Reading the interface of a minibinder against a DUF4240 protein

The starting design is an 86-residue minibinder whose three helices rest against a DUF4240 domain-containing protein from Burkholderiales. All structures and binding outcomes here are computed predictions, and none comes from an experiment.

Target sequence: MRLRNSFWALLGQPATEAPEAVVERVRGAMLSALVEHLGPEGQELKQQVHFAHDIESLWYLRPEIMNAMAARRGEARARVCMTGLTALFKDHHPGAASSRFGAL

Starting design: GVYSLAFKLVKKMRDRKLMRRIKKAYEKHLRDMEKTLKALKARRKRLKREGAAKLALEETEQLIKSLEEDIKEVKEIIRELKRKLS

Modelled complex:
Amino acid sequence: MRLRNSFWALLGQPATEAPEAVVERVRGAMLSALVEHLGPEGQELKQQVHFAHDIESLWYLRPEIMNAMAARRGEARARVCMTGLTALFKDHHPGAASSRFGAL
Amino acid sequence: GVYSLAFKLVKKMRDRKLMRRIKKAYEKHLRDMEKTLKALKARRKRLKREGAAKLALEETEQLIKSLEEDIKEVKEIIRELKRKLS
């Protein structure tokens, strides 16, 4: 963490200040998963991921993505996918360590 | 918690101009957190009605619980800043 950003880390806002490169990497991974696994029923989620502003917004979309993938691919496969997507938030969102989608 | 270091630093602050700026930032953050909590609770209600996957509902419940805990901590920080500025 850079010294310039330590003030906002102190205030508990690190998720909204994640580097743009990280946000775009997570966005890309989420979009790729949605395109690979969902048909037209995933279009609203794809739009929400595409237009999400920050890491926090992407973080809160994960249960919706899980639900849509479980409906299409089954819960076991959806969990594997969500574990991988959630791992991308490591060091960029404090909830990543305690998510129910945690690493196996 | 997530904000425990922030609370400790706020307790030691003496610069009143800085404290006012930080209080204002936390008040904005709290408003955003409460909007998010409201949206998560509405999402939980919809997901339950639609019979969503168990793990998706469990993660939504964990997100709500975690945010409620964070809101409590932010409220304590704001209360401490108000006390010091009064």

The binder covers two patches. Its Tyr3, Leu5 and Leu9 in helix 1, with Ile22, Ala25, Tyr26 and His29 in helix 2, meet the target's N-terminal stretch from Phe7 to Gln13. The rest of helix 2, a loop and helix 3 lie along the target helix spanning Trp59 to Asn67 and reach the target loop around Phe101. Here binder Arg43 and Arg46 form salt bridges with target Glu64, and binder Glu59 pairs with target Arg62.

Each mutant is made from the working design, meaning the best so far, and is compared with it. Substitutions carry forward only when the mutant ranks better.

1. What does H29Q do in helix 2? Prediction: the ranking is essentially unchanged. Binder His29 rests against target Gln13, whereas glutamine only grazes it. That contact appears to contribute little in this pose, and the working design keeps histidine.

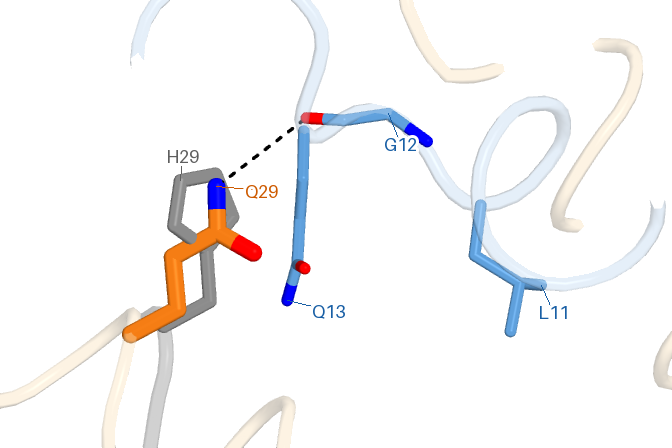
H29Q beside target Leu11, Gly12 and Gln13, with the old side chain in gray, the new one in orange and target residues in blue. These views use one predicted model apiece and draw its polar contacts as dashes; the discussion ignores those that don't recur across predictions.

2. How does L67F fare in helix 3? Prediction: the mutant ranks worse. Binder Leu67 just reaches target Tyr60, and with phenylalanine the binder cannot be placed reliably. The ring may be awkward to accommodate, though so faint an original contact explains little.

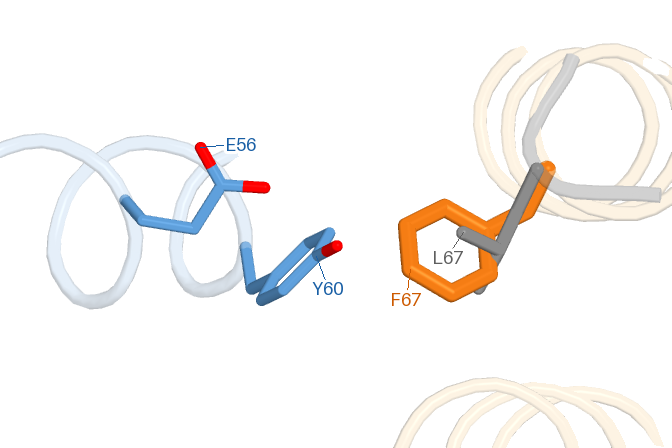
L67F with target Glu56 and Tyr60.

3. What happens with K54E and L55V at the start of helix 3? Prediction: the modelled interface deteriorates. Binder Lys54 brushes target Glu75, while Leu55 nestles among target Met66, Arg79 and Phe101 and hydrogen-bonds through its backbone to that same glutamate. The mutant's pose is uncertain. Repulsion between acids or valine's shorter reach could be responsible.

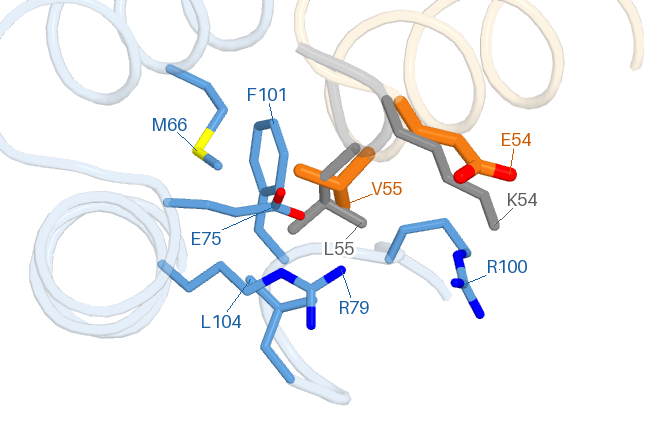
K54E and L55V near target Met66, Glu75, Arg79 and Phe101.

4. What is the effect of pairing R43K in helix 2 with E59Q in helix 3? Prediction: computed affinity decreases. Binder Arg43 bridges to target Glu64 and hydrogen-bonds to the backbone of target Tyr60. Binder Glu59 pairs with target Arg62 and hydrogen-bonds to target Ser99 and the Arg100 backbone. No dependable pose emerges for the mutant. Losing the acid's charge is a plausible cause, but lysine's share cannot be separated.

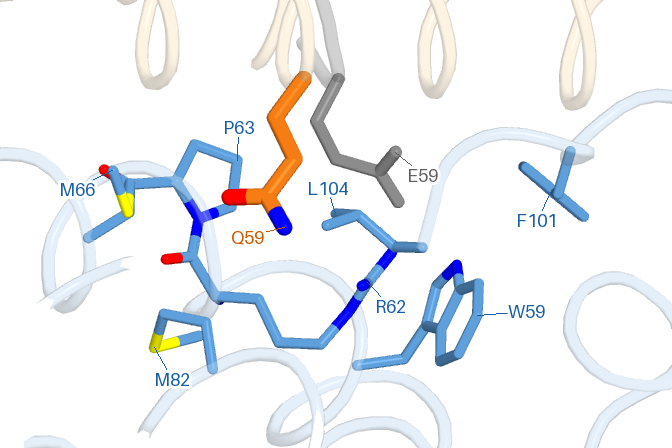
E59Q among target Trp59, Arg62, Pro63 and Phe101.

5. Where does L63W, in helix 3, rank? Prediction: it ranks worse than the working design. Binder Leu63 fits against the rings of target Trp59, Tyr60 and Pro63, and the tryptophan version finds no convincing placement. This hydrophobic site probably lacks room for an indole.

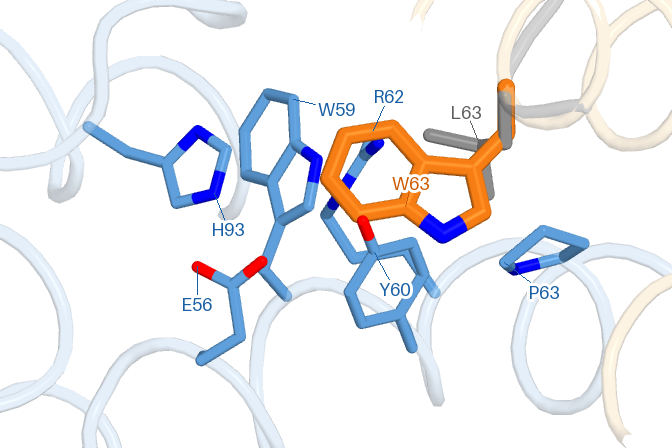
L63W laid onto the earlier design's pose, near target Trp59, Tyr60 and Pro63.

6. What follows from Y26F in helix 2? Prediction: the modelled interface improves greatly. Binder Tyr26 lies against target Leu11 and hydrogen-bonds to its backbone, whereas Phe26 meets target Leu3 in a shifted pose. Binder Val2 now reaches target Pro94, and binder Tyr3 engages target Leu3 and the Met1 backbone. Binder Ile22 and Ala25 lose contact with target Phe7 and Trp8, respectively. Removing the hydroxyl may let the ring settle into a more hydrophobic arrangement. This mutant becomes the working design.

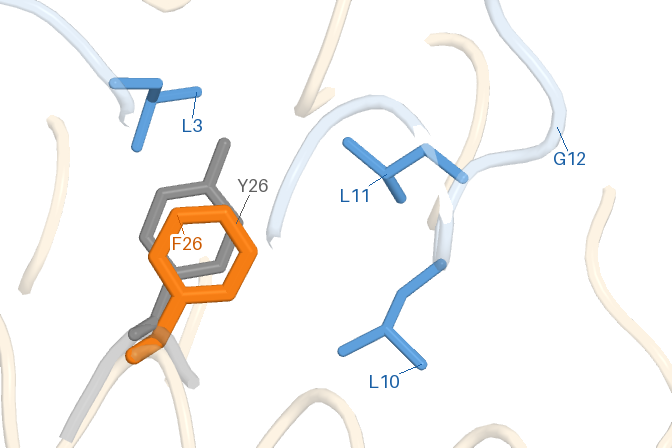
Y26F with target Leu3, Leu10, Leu11 and Gly12.

7. How do I22A and R43Q, both in helix 2, perform? Prediction: expected affinity holds about level. Alanine gives up Ile22's packing against target Leu10 and Leu11. Glutamine still touches target Glu64 but loses the salt bridge and the hydrogen bond to target Tyr60. New contacts may compensate, as binder Val2, Arg21 and Glu59 pack against target Trp8, Leu10 and Arg100, respectively. Neither substitution is kept.

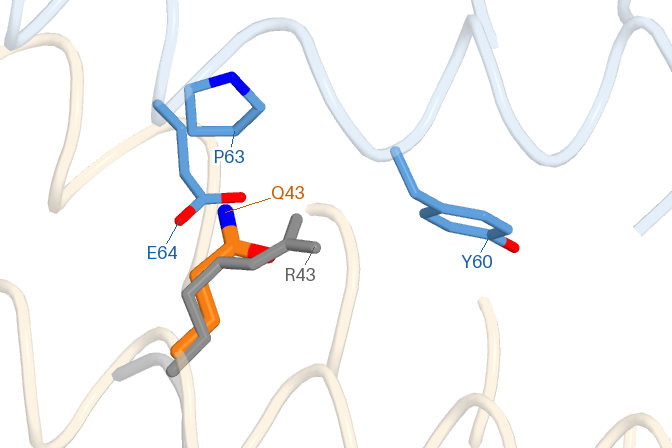
R43Q beside target Tyr60, Pro63 and Glu64.

8. What comes of L47S in helix 2 together with E59D? Prediction: the mutant ranks far worse. Binder Leu47 leans on target Asn67, and Glu59 links target Arg62 to the loop at Ser99 and Arg100. The mutant has no trustworthy pose. Aspartate keeps the charge but may be too short for this network, while serine removes hydrophobic bulk, so either could contribute.

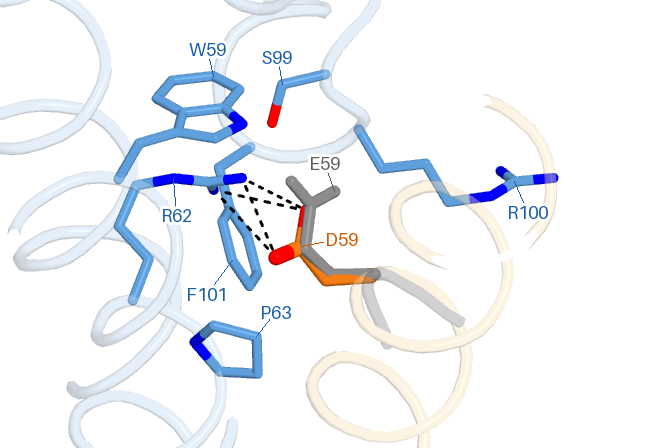
E59D among target Arg62, Ser99, Arg100 and Phe101.

9. What does L18F do in helix 2? Prediction: the modelled interface is about as good as before. Phe18 lies against target Leu10, which leucine hardly reaches. Binder Leu5 also gains target Gln13, while binder His29 loses target Phe7. The exchange seems to bring no net benefit, and Leu18 stays.

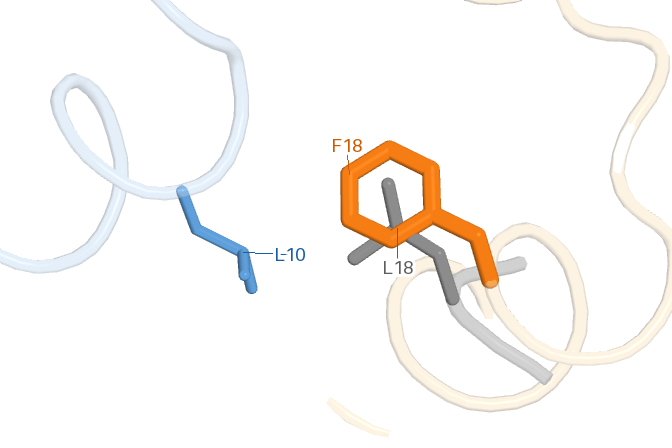
L18F next to target Leu10.

10. How does the binder respond to A56Y in helix 3? Prediction: computed affinity decreases sharply. Binder Ala56 tucks its methyl group against target Met66 and Asn67, and with tyrosine the complex cannot be modelled with confidence. The helices probably approach too closely here to admit a large ring.

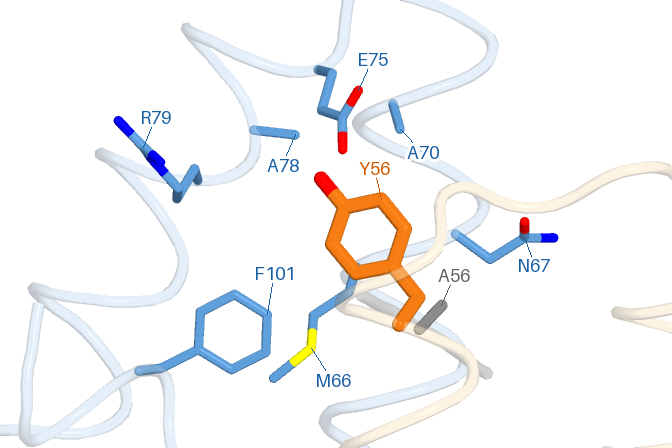
A56Y near target Met66, Asn67, Ala70 and Glu75.

11. What about E59R on its own? Prediction: the modelled interface deteriorates severely. Arginine puts a positive charge where binder Glu59 pairs with target Arg62 and accepts hydrogen bonds from the neighboring target loop. No reliable pose results. Along with the earlier glutamine and aspartate mutants, this suggests that the site needs both the charge and the length of glutamate.

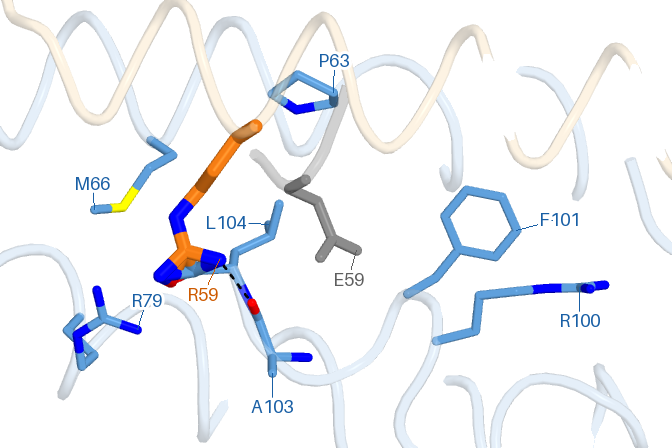
E59R with target Pro63, Met66, Arg79, Arg100 and Phe101.

12. Where does the helix 2 pair H29F and L47V land? Prediction: it ranks far worse. In the current pose, binder His29 contacts target Met1, Leu3 and Phe7, and phenylalanine trades the last of these for target Arg2. Val47 scarcely reaches target Asn67, which leucine packs against, and binder Val2 leaves target Pro94. Both patches change, so the cause remains ambiguous.

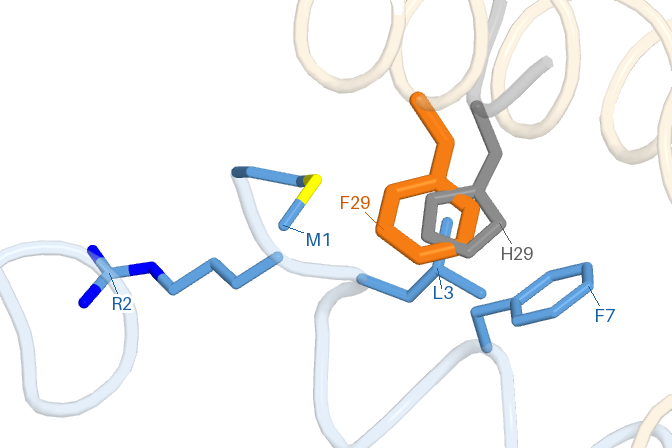
H29F among target Met1, Arg2, Leu3 and Phe7.

13. What is the effect of R21I in helix 2? Prediction: expected affinity decreases. Binder Arg21 only skims target Leu10, and isoleucine makes no lasting contact. Elsewhere, binder Tyr3 lets go of target Met1 and Leu3, and binder Val2 of target Pro94, although binder Ala56 gains target Pro63. The cost looks indirect, perhaps through a looser hold on the target's N-terminus.

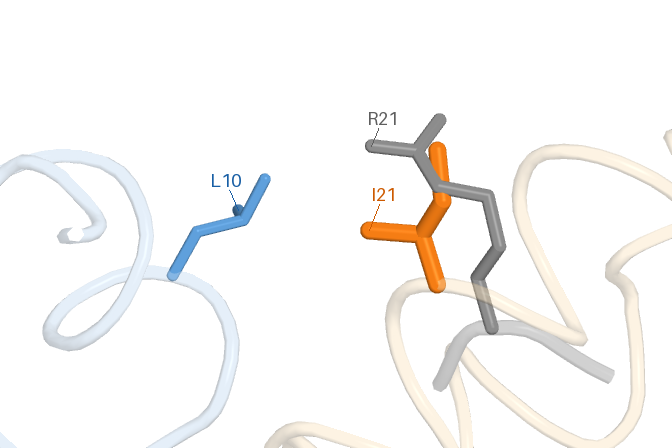
R21I beside target Leu10.

14. How does H29V compare? Prediction: the mutant ranks worse. Histidine's packing against target Met1, Leu3 and Phe7 dwindles to a glancing touch on Leu3. Binder Asp70 loses its hydrogen bond to target Met1 and binder Val2 loses target Pro94, while binder Ile22 picks up target Phe7. Valine may be too short. The neutral H29Q result belongs to the earlier pose, where this position has a different partner.

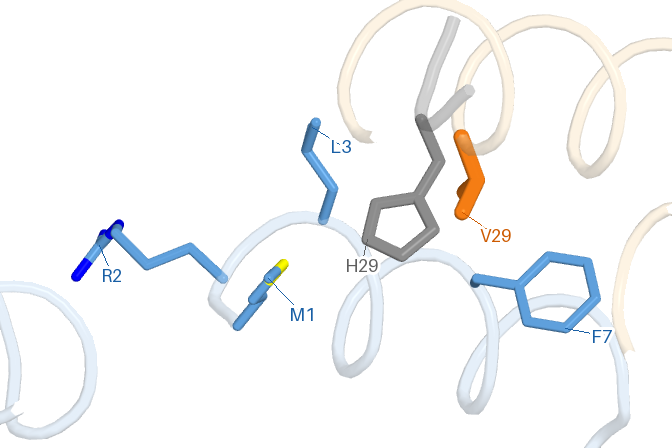
H29V with target Met1, Arg2, Leu3 and Phe7.

15. What does L67F do now that binder Phe26 is present? Prediction: the modelled interface again deteriorates. Binder Leu67 now contacts target Met1, and phenylalanine keeps that contact while adding target Tyr60. Binder Leu55 gains packing with target Glu75, but binder Leu9, His29 and Leu40 lose target Leu11, Phe7 and Tyr60, respectively. The larger ring may disturb the surrounding fit, which would suit both L67F results.

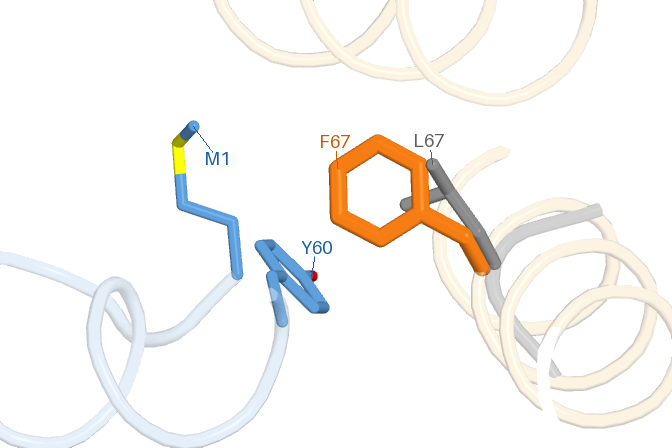
L67F with target Met1 and Tyr60.

16. What happens when L47F in helix 2 joins S66D in helix 3? Prediction: computed affinity increases. Where Leu47 meets only target Asn67, Phe47 spreads across target Pro63, Glu64 and Asn67. Neither serine nor aspartate at binder position 66 holds a steady contact, and binder His29 loses target Phe7. Broader aromatic packing is a plausible explanation, though neither substitution is tested alone. Both enter the working design.

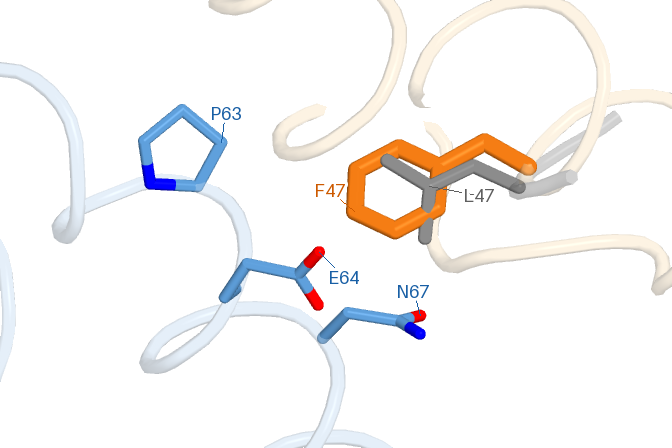
L47F beside target Pro63, Glu64 and Asn67.

17. How do D32E and F47H fare in helix 2? Prediction: this mutant ranks far worse. Either acid at binder position 32 merely brushes target Met1. His47 replaces phenylalanine's broad packing with a hydrogen bond to target Glu64. Binder Glu58 also loses its salt bridge to target Arg100, and binder Glu59 its packing against target Ser99. A polar ring may cover this surface poorly, although D32E could contribute.

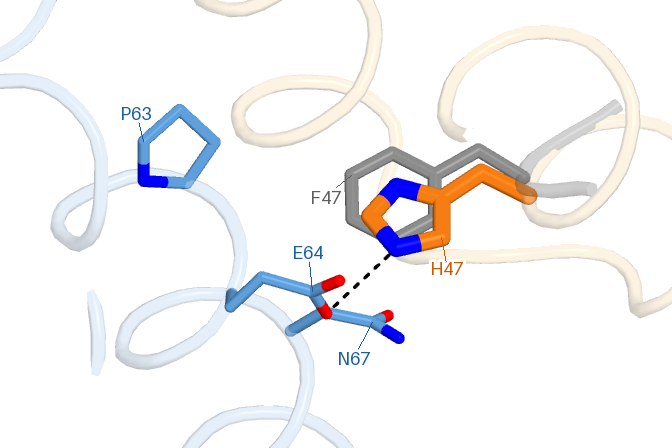
F47H near target Pro63, Glu64 and Asn67.

18. What does R43H do in helix 2? Prediction: expected affinity decreases. Histidine hardly reaches target Glu64, giving up arginine's salt bridge and its hydrogen bond to the target Tyr60 backbone, while binder Asp66 gains a hydrogen bond to target Ser98. Since the earlier Gln43 mutant holds level without either arginine bond, lost packing against target Glu64 may matter more than lost charge, though the backgrounds differ.

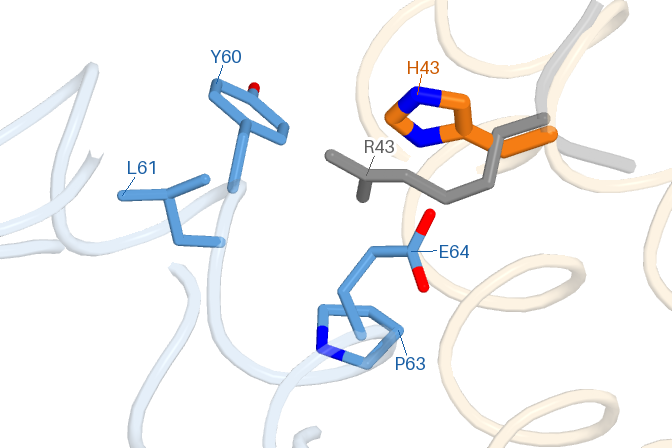
R43H with target Tyr60, Leu61, Pro63 and Glu64.

The best design overall is mutant 16, carrying Y26F, L47F and S66D. It ranks far better than the starting design, and its interface is predicted with confidence.

Final design: GVYSLAFKLVKKMRDRKLMRRIKKAFEKHLRDMEKTLKALKARRKRFKREGAAKLALEETEQLIKDLEEDIKEVKEIIRELKRKLS

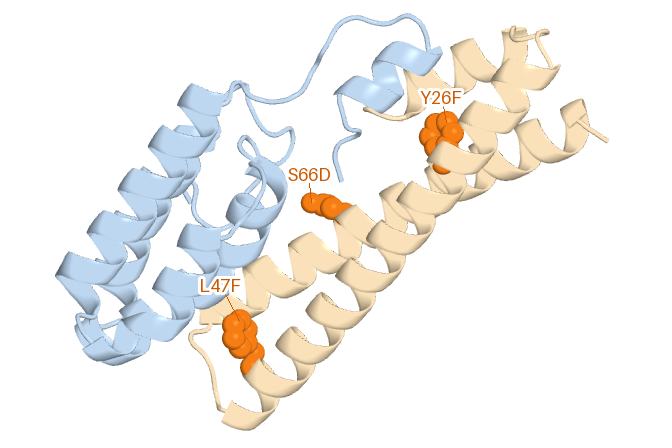
The whole final complex, with the target in pale blue, the binder in pale orange and the side chains that differ from the start as orange spheres.

What does this target want from a binder? Along helix 3, the predictions favor a close fit: a small Ala56 against target Met66 and Asn67, a medium hydrophobic Leu63 against target Trp59, Tyr60 and Pro63, and Glu59 linking target Arg62 to the nearby loop. Binder Leu55 also appears well suited, though it is changed only as part of a pair.

On helix 2, the predictions favor phenylalanine over tyrosine at position 26, where it finally rests against target Phe7. Binder His29 and Tyr3 help hold the target's N-terminus. Binder position 43 seems to need a side chain that reaches target Glu64, as arginine does, and the paired substitutions point to a broad hydrophobic ring at binder position 47.

The predictions disfavor large aromatics at binder positions 56, 63 and 67, charge reversal at 59, valine at 29, isoleucine at 21 and histidine at 43. With less certainty, they also argue against shortening or neutralizing binder Glu59, and against small or polar side chains at binder position 47.